Client: The target is a phage protein from bacteria, with the sequence MKHFNHMFTDDDILTLTCTLTALPLIHMDGVSETQQSINDACCKSALEKLINHQTDIIPNETKVIAVSLIAADMILKGELEVDSSIRELFVPYRFSINRLRPIFEEIFI
The starting binder is an antibody Fv, heavy chain then light chain: VH: QVHLEESGGGLVKPGGSLRLSCVASGFTFSKSEMSWIRQAPGKGLEWLSYIDHDGSFISNADSMKGRFTISRDNARSSLYLQVHSLRVEDTAVYYCARDPNLPGHFTIILGHWGQGTLVTVSS VL: QSALTQPPSASGTPGQRVTISCSGSSSNIENTVIHWYQQLPGTAPKLLIYSDNNRPSGVPDRFSGSRSGTSASLAISGLRSEDEADYYCAADDFRTYTFVFGTGTKVTVL

Folding the sequences together gives this model.
Amino acid sequence: MKHFNHMFTDDDILTLTCTLTALPLIHMDGVSETQQSINDACCKSALEKLINHQTDIIPNETKVIAVSLIAADMILKGELEVDSSIRELFVPYRFSINRLRPIFEEIFI
Amino acid sequence: QVHLEESGGGLVKPGGSLRLSCVASGFTFSKSEMSWIRQAPGKGLEWLSYIDHDGSFISNADSMKGRFTISRDNARSSLYLQVHSLRVEDTAVYYCARDPNLPGHFTIILGHWGQGTLVTVSS
Amino acid sequence: QSALTQPPSASGTPGQRVTISCSGSSSNIENTVIHWYQQLPGTAPKLLIYSDNNRPSGVPDRFSGSRSGTSASLAISGLRSEDEADYYCAADDFRTYTFVFGTGTKVTVL
């Protein structure tokens, strides 16, 4: 889905701001320096569109949103080790992360 | 096991039309991004078109120039390429390919390919 | 426009190392990752290397990808007769989804 069929709430946008801003700080195996730069650009582009209430999200922006939510959920569950300061950023958003993650998780097989 | 099978190729005269099909199995088709690629005899690979999982985003190579239309039917696990106004230079093997959508790799990756269907455009 | 240039051919004897270059403009290569596809004679292409240097399951470790600046390379170490094939690099623009294959390199095992 390039365009989301629903409006994001202000709480959704705050949650995604947190997870998208944190994603560049999380190490991912097998991701080259160039691929990391592309991923970071996708995160920035997705966040700008969300903040500006744009609905024309491209597939790569949907994918970075999905990965950011999956990573945040793994961190909260202790399945991905990070500095405790990063975990603490997600704690206030745990319910929103749990609600949003399934919506986006289905794009990966 | 992932399987892609193209069909609908054959001999056609210049100016004619064909509808190419690609039937998928072994994965959740409705979650996968797909492409069409062609290869003229003795020539290199040419990417033609990309379609996302629900068909809401499509990207086409400039060479298609509106003569080719990609589509999908997720209920039938099928990908299509409608080709119009065929020319001799459109003679090629046409492949469908699946992007496995790998986390952290936000780029088109043609991870699984069919064996192709031959389109011959000749008078 | 977004052209990726490869040498038309490369060759080696069994056991040697063969390297295939993939070159483009700085704006094309610096902002993209490079994938590599192998096409054995008479068969469909298959993915060999993705995102510069990742091998899919089933691809031997004698195949490796690397990049430097405006150039990417595929290396085949320990060349075998079954490696005789055409090899294509490829790239896309992650925003516009424009995709291009390189011009292709025929590898011959002498």
């Amino acid at each position: 889905m390039k365009h989301f069929n629903h409006m994001f709430t202000d709480d959704d946008i705050l949650t995604l701001t947190c997870t998208l801003t944190a994603l560049p700080l999380i190490h991912m195996d097998g991701v080259s320096e160039t691929q990391q730069s592309i991923n970071d650009a996708c995160c920035k582009s997705a966040l700008e569109k969300l903040i500006n209430h744009q609905t024309d999200i491209i597939p790569n922006e949907t994918k970075v949103i999905a990965v950011s939510l999956i990573a945040a959920d793994m961190i909260l569950k202790g399945e991905l080790e990070v500095d405790s300061s990063i975990r603490e950023l997600f704690v206030p958003y745990r319910f929103s992360i749990n609600r949003l993650r399934p919506i986006f998780e289905e794009i990966f097989i | 096991q992932v399987h892609l099978e193209e069909s609908g190729g054959g001999l056609v005269k210049p100016g004619g039309s064909l509808r190419l099909s690609c039937v998928a199995s072994g994965f959740t088709f409705s979650k996968s991004e797909m492409s069409w690629i062609r290869q003229a005899p003795g020539k290199g690979l040419e990417w033609l078109s990309y379609i996302d999982h629900d068909g809401s985003f499509i990207s086409n190579a400039d060479s298609m120039k509106g003569r080719f239309t990609i589509s999908r039917d997720n209920a039938r696990s099928s990908l299509y390429l409608q080709v119009h106004s065929l020319r001799v230079e459109d003679t090629a093997v046409y492949y469908c390919a699946r992007d496995p959508n790998l986390p952290g790799h936000f780029t088109i990756i043609l991870g699984h390919w069919g064996q192709g269907t031959l389109v011959t455009v000749s008078s | 426009q977004s052209a990726l240039t490869q040498p038309p051919s490369a060759s080696g004897t069994p056991g040697q190392r063969v390297t295939i270059s993939c070159s483009g403009s700085s704006s094309n290569i610096e902002n993209t990752v490079i994938h590599w596809y192998q096409q054995l004679p008479g068969t469909a292409p298959k993915l060999l290397i993705y995102s510069d240097n990742n091998r899919p399951s089933g691809v031997p470790d004698r195949f490796s990808g690397s990049r430097s600046g405006t150039s990417a390379s595929l290396a085949i170490s320990g060349l075998r007769s079954e490696d005789e094939a055409d090899y294509y690099c490829a790239a896309d623009d992650f925003r516009t989804y424009t995709f291009v294959f390189g011009t292709g390199t025929k590898v011959t095992v002498l």
Every structure and every binding outcome discussed here is inferred by computation; none has been measured.

Client: Step 1 makes two mutations together, heavy F27Y and heavy E33Q. Briefly: what happens to predicted binding?

Consultant: It is impaired, so the starting design remains the running best. Numbering is sequential along each chain. Heavy E33, in CDR-H1, forms a salt bridge with the target's K63, while Q33 makes only slight contact with that lysine. Glutamine is neutral, so losing the charge pairing probably hurts. Heavy F27 has no steady target contact, and neither does Y27, but the two changes are not separated here.

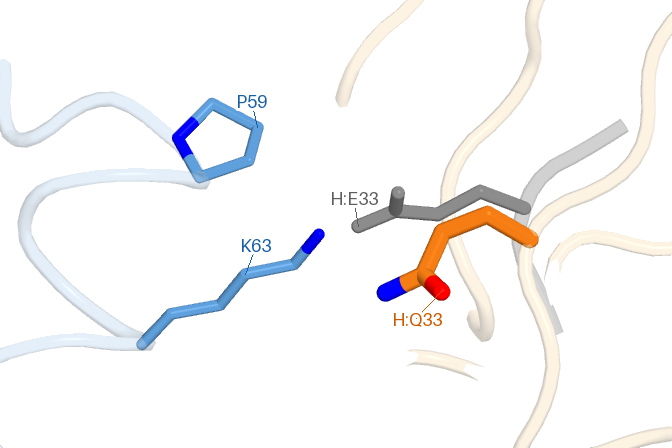
Heavy E33Q, with the old side chain in gray, the new one in orange and the target's P59 and K63 in blue. In every panel, a dashed line is a polar contact in that particular model; the text goes by what most predictions agree on, which may be fewer bonds.

Client: Step 2 puts a different residue at the same place: heavy E33Y, alone. After this mutation, is the predicted binding going down?

Consultant: Yes, it goes down, and by a large margin. The running best is unchanged. E33 pairs its charge with the target's K63; with Y33 the model no longer settles on a reliable placement, so there are no new contacts to compare. Tyrosine is bulkier and has no negative charge to offer the lysine, which may be why it fares so badly.

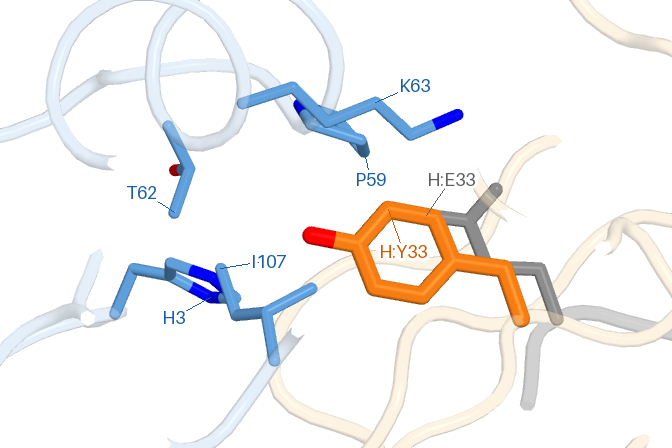
Heavy E33Y, shown with the target's H3, P59, T62, K63 and I107.

Client: Step 3 combines heavy H53N with light F94Y. Is the pair an upgrade over the running best for binding?

Consultant: Yes, it is a predicted upgrade, and both mutations are carried forward. Light Y94, in CDR-L3, keeps everything F94 had: packing against the target's I38, A41 and C42, and a hydrogen bond from its own backbone to N60. Heavy H53, in CDR-H2, has no steady contact, and N53 gains only a light touch on the target's K2 and I107. Elsewhere, heavy N101 loses its packing on K63. These contacts don't explain the gain, and the pair leaves open which mutation matters.

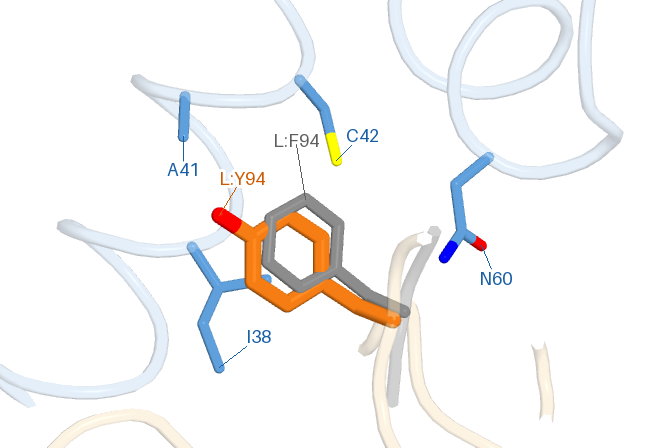
Light F94Y, shown with the target's I38, A41, C42 and N60.

Client: Step 4 pairs heavy P103G with light V33P. Following these mutations, how does the binder compare with the running best in its binding to the target?

Consultant: It is predicted to bind far worse, so neither mutation is kept. Light V33, in CDR-L1, packs against the target's T34 and Q35. Heavy P103, in CDR-H3, only grazes V67. With both replaced, the predicted pose is not reliable at either position. Proline is rigid and glycine is flexible, so either swap could disturb its loop, but the step can't say which does the damage.

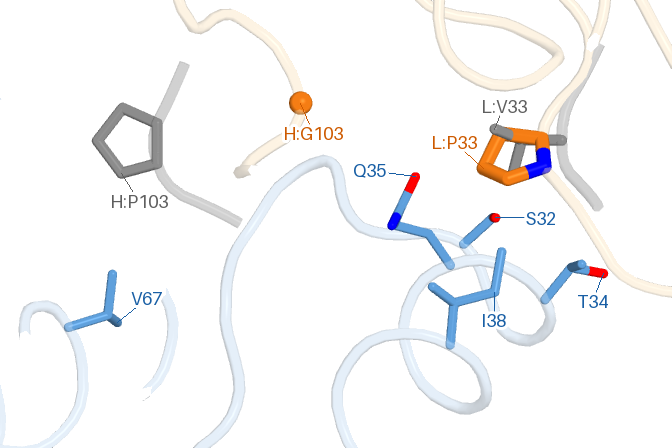
Light V33P and heavy P103G laid onto the earlier design's pose, with the target's S32, T34, Q35, I38 and V67.

Client: Step 5 is heavy K31L with light Y94K. Up, down or flat: how does this variant affect binding?

Consultant: Down, and far down, by prediction. The running best stands. Heavy K31, in CDR-H1, packs on the target's I109 and hydrogen-bonds to that residue's backbone. Light Y94 sits against I38, A41 and C42. In the variant, neither new residue has a trustworthy placement. Leucine cannot replace a side-chain hydrogen bond, and lysine brings a charge to a largely nonpolar patch, so both are plausible culprits.

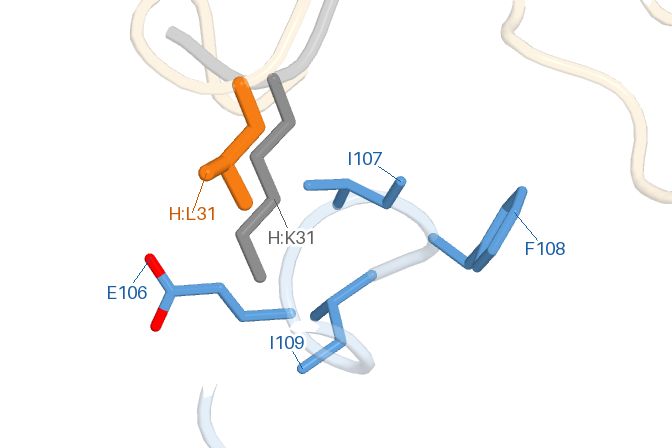
Heavy K31L, shown with the target's E106, I107, F108 and I109.

Client: Step 6 joins heavy E33Q to light D52S. Briefly: what happens to predicted binding?

Consultant: It is severely impaired, and the running best stays. In that design, heavy E33 holds its salt bridge with the target's K63, and light D52, in CDR-L2, hydrogen-bonds to the target's S32. The variant has no dependable pose, so the fate of those contacts can't be read. Both swaps remove a negative charge, and the loss at E33 probably contributes, though D52S may share the blame.

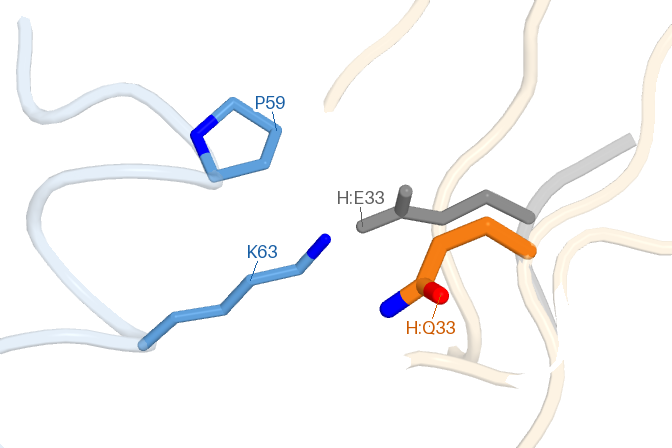
Heavy E33Q, shown with the target's P59 and K63.

Client: Step 7 is a single mutation, light N53Y. After it, is the predicted binding going down?

Consultant: No, it stays about level, so the mutation is not carried forward. Light N53, in CDR-L2, has no steady contact with the target. Y53 packs on the target's S32, yet this added contact brings no predicted benefit. A small polar serine perhaps offers an aromatic ring little to hold.

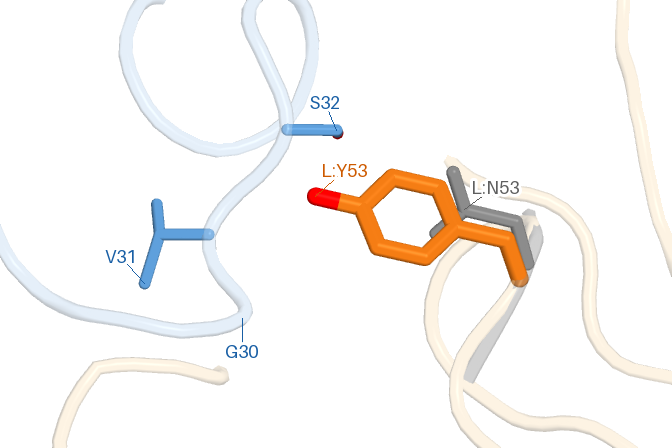
Light N53Y, shown with the target's G30, V31 and S32.

Client: Step 8 takes light Y94F and light R95S together. Is this an upgrade over the running best for binding?

Consultant: No, it is a steep predicted downgrade, and the running best is kept. F94 packs only on the target's I38, losing A41, C42 and the backbone hydrogen bond to N60. R95 and S95 alike just brush I58. Nearby, light Y97 loses its packing on I58 and its hydrogen bonds to N60, though it gains one to K63, and heavy Y50 now packs on P59. Phenylalanine made the full set of contacts at position 94 in the starting design, so the missing hydroxyl alone doesn't explain the shift, and R95S may be involved.

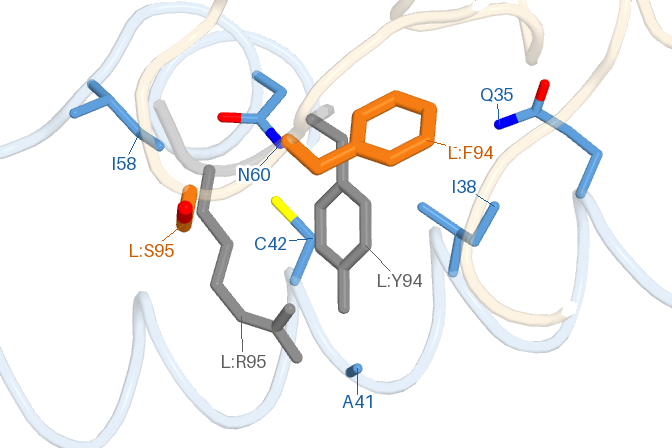
Light Y94F and light R95S, shown with the target's Q35, I38, A41, C42, I58 and N60.

Client: Step 9 couples heavy F57A with light S51W. How does the binder compare with the running best in its binding to the target?

Consultant: It is predicted to bind far worse, and the running best is unchanged. Heavy F57, in CDR-H2, packs on the target's I58 and P59. Light S51, in CDR-L2, lightly touches S32 and Q35. Neither replacement is placed reliably. Alanine gives up most of the nonpolar surface of phenylalanine, while tryptophan is much larger than serine; either could be the problem.

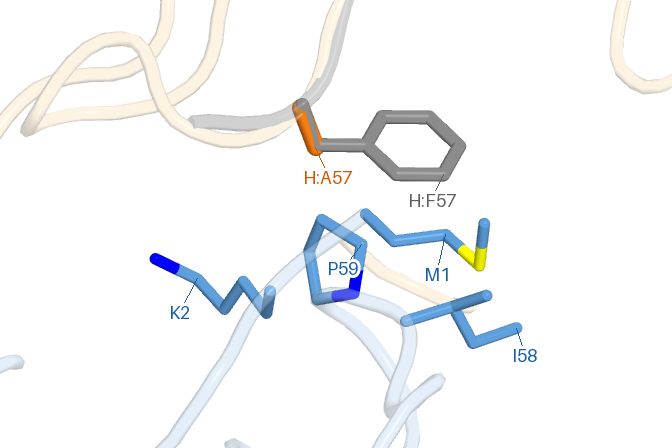
Heavy F57A laid onto the earlier design's pose, with the target's M1, K2, I58 and P59.

Client: Step 10 is heavy D54S by itself. Up, down or flat?

Consultant: Flat, as predicted, so the running best stays as it is. Heavy D54, in CDR-H2, forms a salt bridge with the target's K2, and S54 has no steady contact at all. Losing the bridge costs nothing noticeable, which suggests that this charge pair adds little here, unlike the one between E33 and K63.

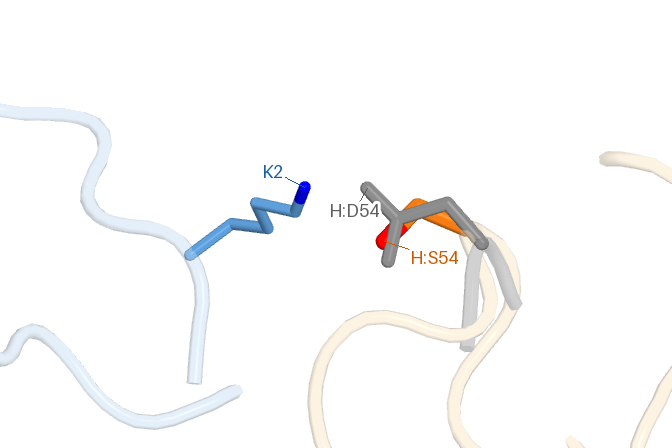
Heavy D54S, shown with the target's K2.

Client: Step 11 brings heavy D52Q and light V33S. Briefly: what happens to predicted binding?

Consultant: It is badly impaired, and neither mutation is kept. Heavy D52 bridges to the target's K2 and packs on P59; Q52 packs on M1 and P59 instead. Light V33 packs on T34 and Q35, whereas S33 only hydrogen-bonds to Q35. Light Y97 again swaps its I58 and N60 contacts for a hydrogen bond to K63, heavy D99 forms a salt bridge with K63, and heavy Y50 packs on P59. Serine's smaller, more polar side chain probably fills the V33 site less well, but D52Q can't be ruled out.

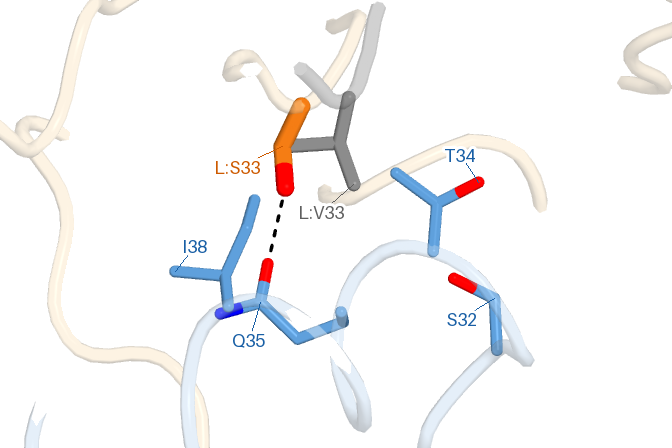
Light V33S, shown with the target's S32, T34, Q35 and I38.

Client: Step 12 sets heavy S56E beside light Y94D. After these mutations, is the predicted binding going down?

Consultant: Yes, it goes far down, and the running best holds. D94 loses every steady contact that Y94 has with the target's I38, A41, C42 and N60. Heavy S56 only touches M1 and K2, while E56 packs on K2. Heavy Y50 gains packing on P59 and heavy N101 on K63, but light Y97 loses its hydrogen bond to N60's backbone. A small charged residue is a poor match for the nonpolar patch at I38 and A41, which likely matters, though S56E came along too.

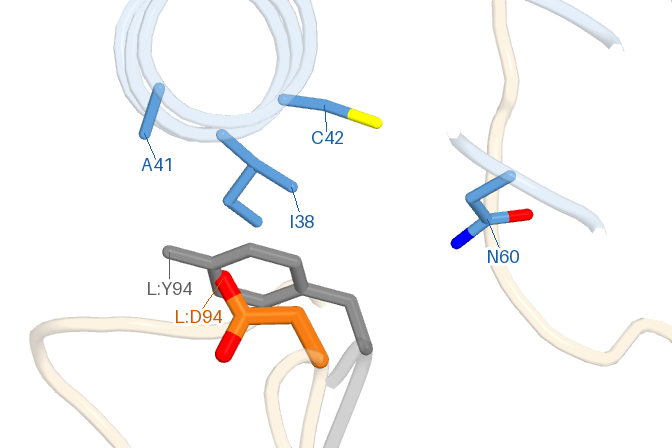
Light Y94D, shown with the target's I38, A41, C42 and N60.

Client: Step 13 is heavy G104F alone. Is it an upgrade over the running best for binding?

Consultant: Yes, it is a predicted upgrade, and it is carried forward. Heavy G104, in CDR-H3, offers only a backbone hydrogen bond to the target's N39. F104 keeps that bond and adds packing on L23, M28 and V67. Light N54 also gains packing on G30. A large nonpolar side chain meeting nonpolar target residues is the likely reason.

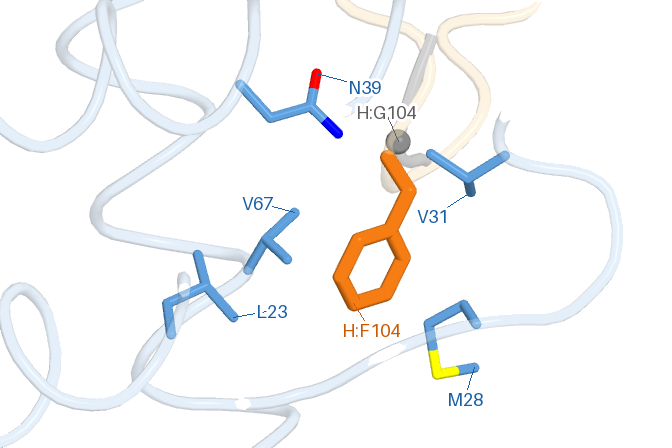
Heavy G104F, shown with the target's L23, M28, V31, N39 and V67.

Client: Step 14 makes light E30Y and light N54H. How does the binder compare with the running best in its binding to the target?

Consultant: It is predicted to bind far worse, so the running best stays. Light H54 keeps N54's hydrogen bond to the backbone of the target's G30 but loses the packing there. Light E30 merely grazes T34, and Y30 has no steady contact. Further losses are heavy F104's packing on L23 and the hydrogen bonds from light S51 to Q35 and light D52 to S32. The interface loosens broadly, and the contacts don't show which mutation starts it.

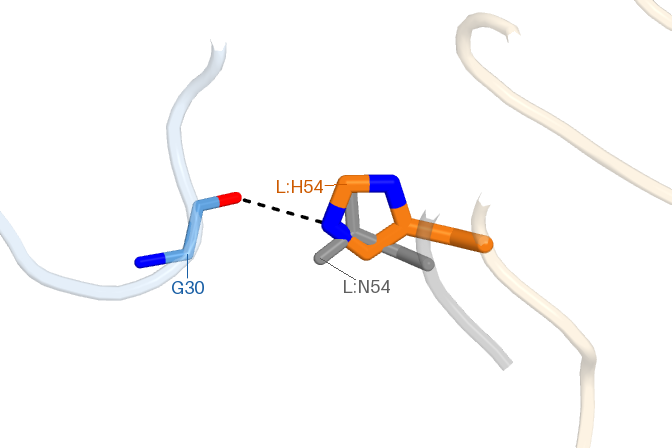
Light N54H, shown with the target's G30.

Client: Step 15 is heavy F106P alone. Up, down or flat?

Consultant: Down, by a large predicted margin, and F106 is retained. Heavy F106, in CDR-H3, packs on the target's N39, N60, K63, V64 and V67. P106 keeps the first three but loses both valines. Light Y97 also loses I58 and the backbone of N60 while gaining K63, and heavy Y50 replaces heavy D52 in packing on P59. Proline is smaller and not aromatic, so it probably fills this nonpolar site poorly.

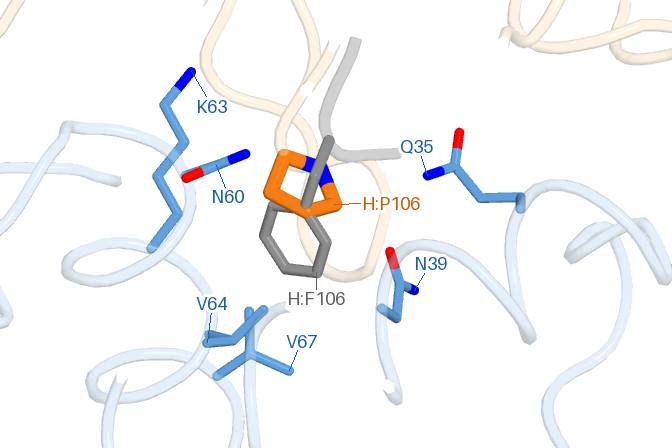
Heavy F106P, shown with the target's Q35, N39, N60, K63, V64 and V67.

Client: Step 16 unites heavy P100A and heavy H105Q. Briefly: what happens to predicted binding?

Consultant: It is strongly impaired, and the running best remains in place. Heavy H105 only skims the target's G30, V31 and Q35, whereas Q105 hydrogen-bonds to G30's backbone and packs on Q35. Position 100 has no steady contact before or after. Heavy F106 gains a backbone hydrogen bond to N60, but heavy N101 loses its hydrogen bond to K63 and light R67 its packing on T34. Those losses may contribute, but the contacts don't clearly account for so large a drop.

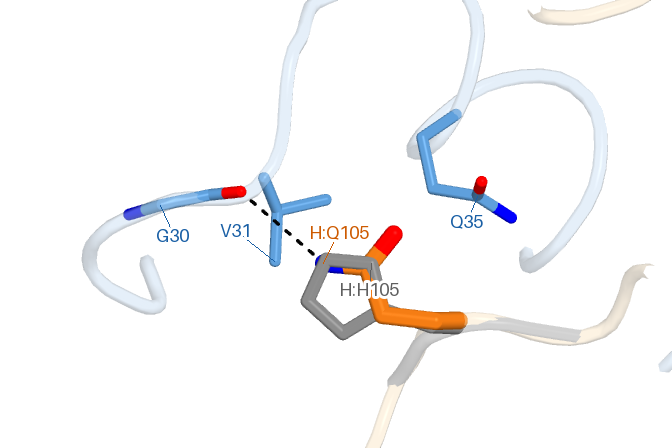
Heavy H105Q, shown with the target's G30, V31 and Q35.

Client: Which design is best overall, then?

Consultant: The one from step 13, carrying heavy H53N, heavy G104F and light F94Y. It is predicted to bind far better than the starting design. Its sequence, heavy then light, is VH: QVHLEESGGGLVKPGGSLRLSCVASGFTFSKSEMSWIRQAPGKGLEWLSYIDNDGSFISNADSMKGRFTISRDNARSSLYLQVHSLRVEDTAVYYCARDPNLPFHFTIILGHWGQGTLVTVSS VL: QSALTQPPSASGTPGQRVTISCSGSSSNIENTVIHWYQQLPGTAPKLLIYSDNNRPSGVPDRFSGSRSGTSASLAISGLRSEDEADYYCAADDYRTYTFVFGTGTKVTVL

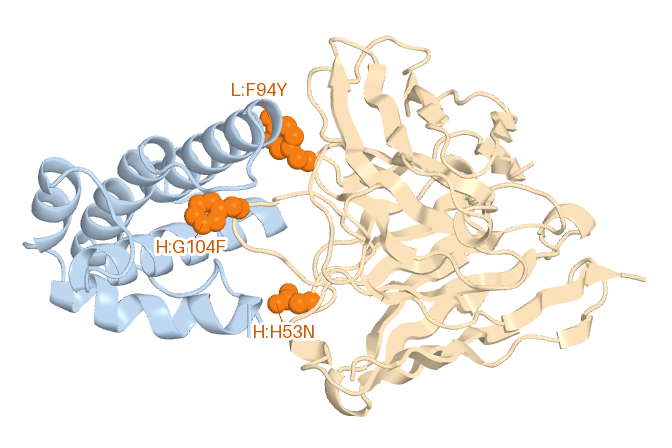
The whole final complex, with the target in pale blue, the binder in pale orange and the side chains that differ from the start as orange spheres.

Client: What does this target want from a binder?

Consultant: The predictions favor a negative charge facing the target's K63. Heavy E33 supplies it; tyrosine there is far worse on its own, and glutamine loses in both pairings. They also favor large aromatic side chains in CDR-H3: F104 against L23, M28 and V67, and F106 against V64 and V67. Single mutations support both.

At light position 94, an aromatic ring suits the patch of I38, A41 and C42. Tyrosine is in the best design, and lysine and aspartate both accompany large losses. Phenylalanine is less clear, since it worked in the starting design but lost beside R95S. Light V33 seems to want to stay a compact nonpolar residue, as proline and serine both fail, though always with a partner mutation. Heavy K31, heavy F57 and light N54 are best left alone for now, because their changes were also tested only in pairs.

Light N53 and heavy D54 look tolerant, so a new contact with S32 or a salt bridge to K2 is a weak goal. What to avoid is giving up the charge at E33, shrinking the aromatic residues in CDR-H3, or placing a charge against the I38 patch.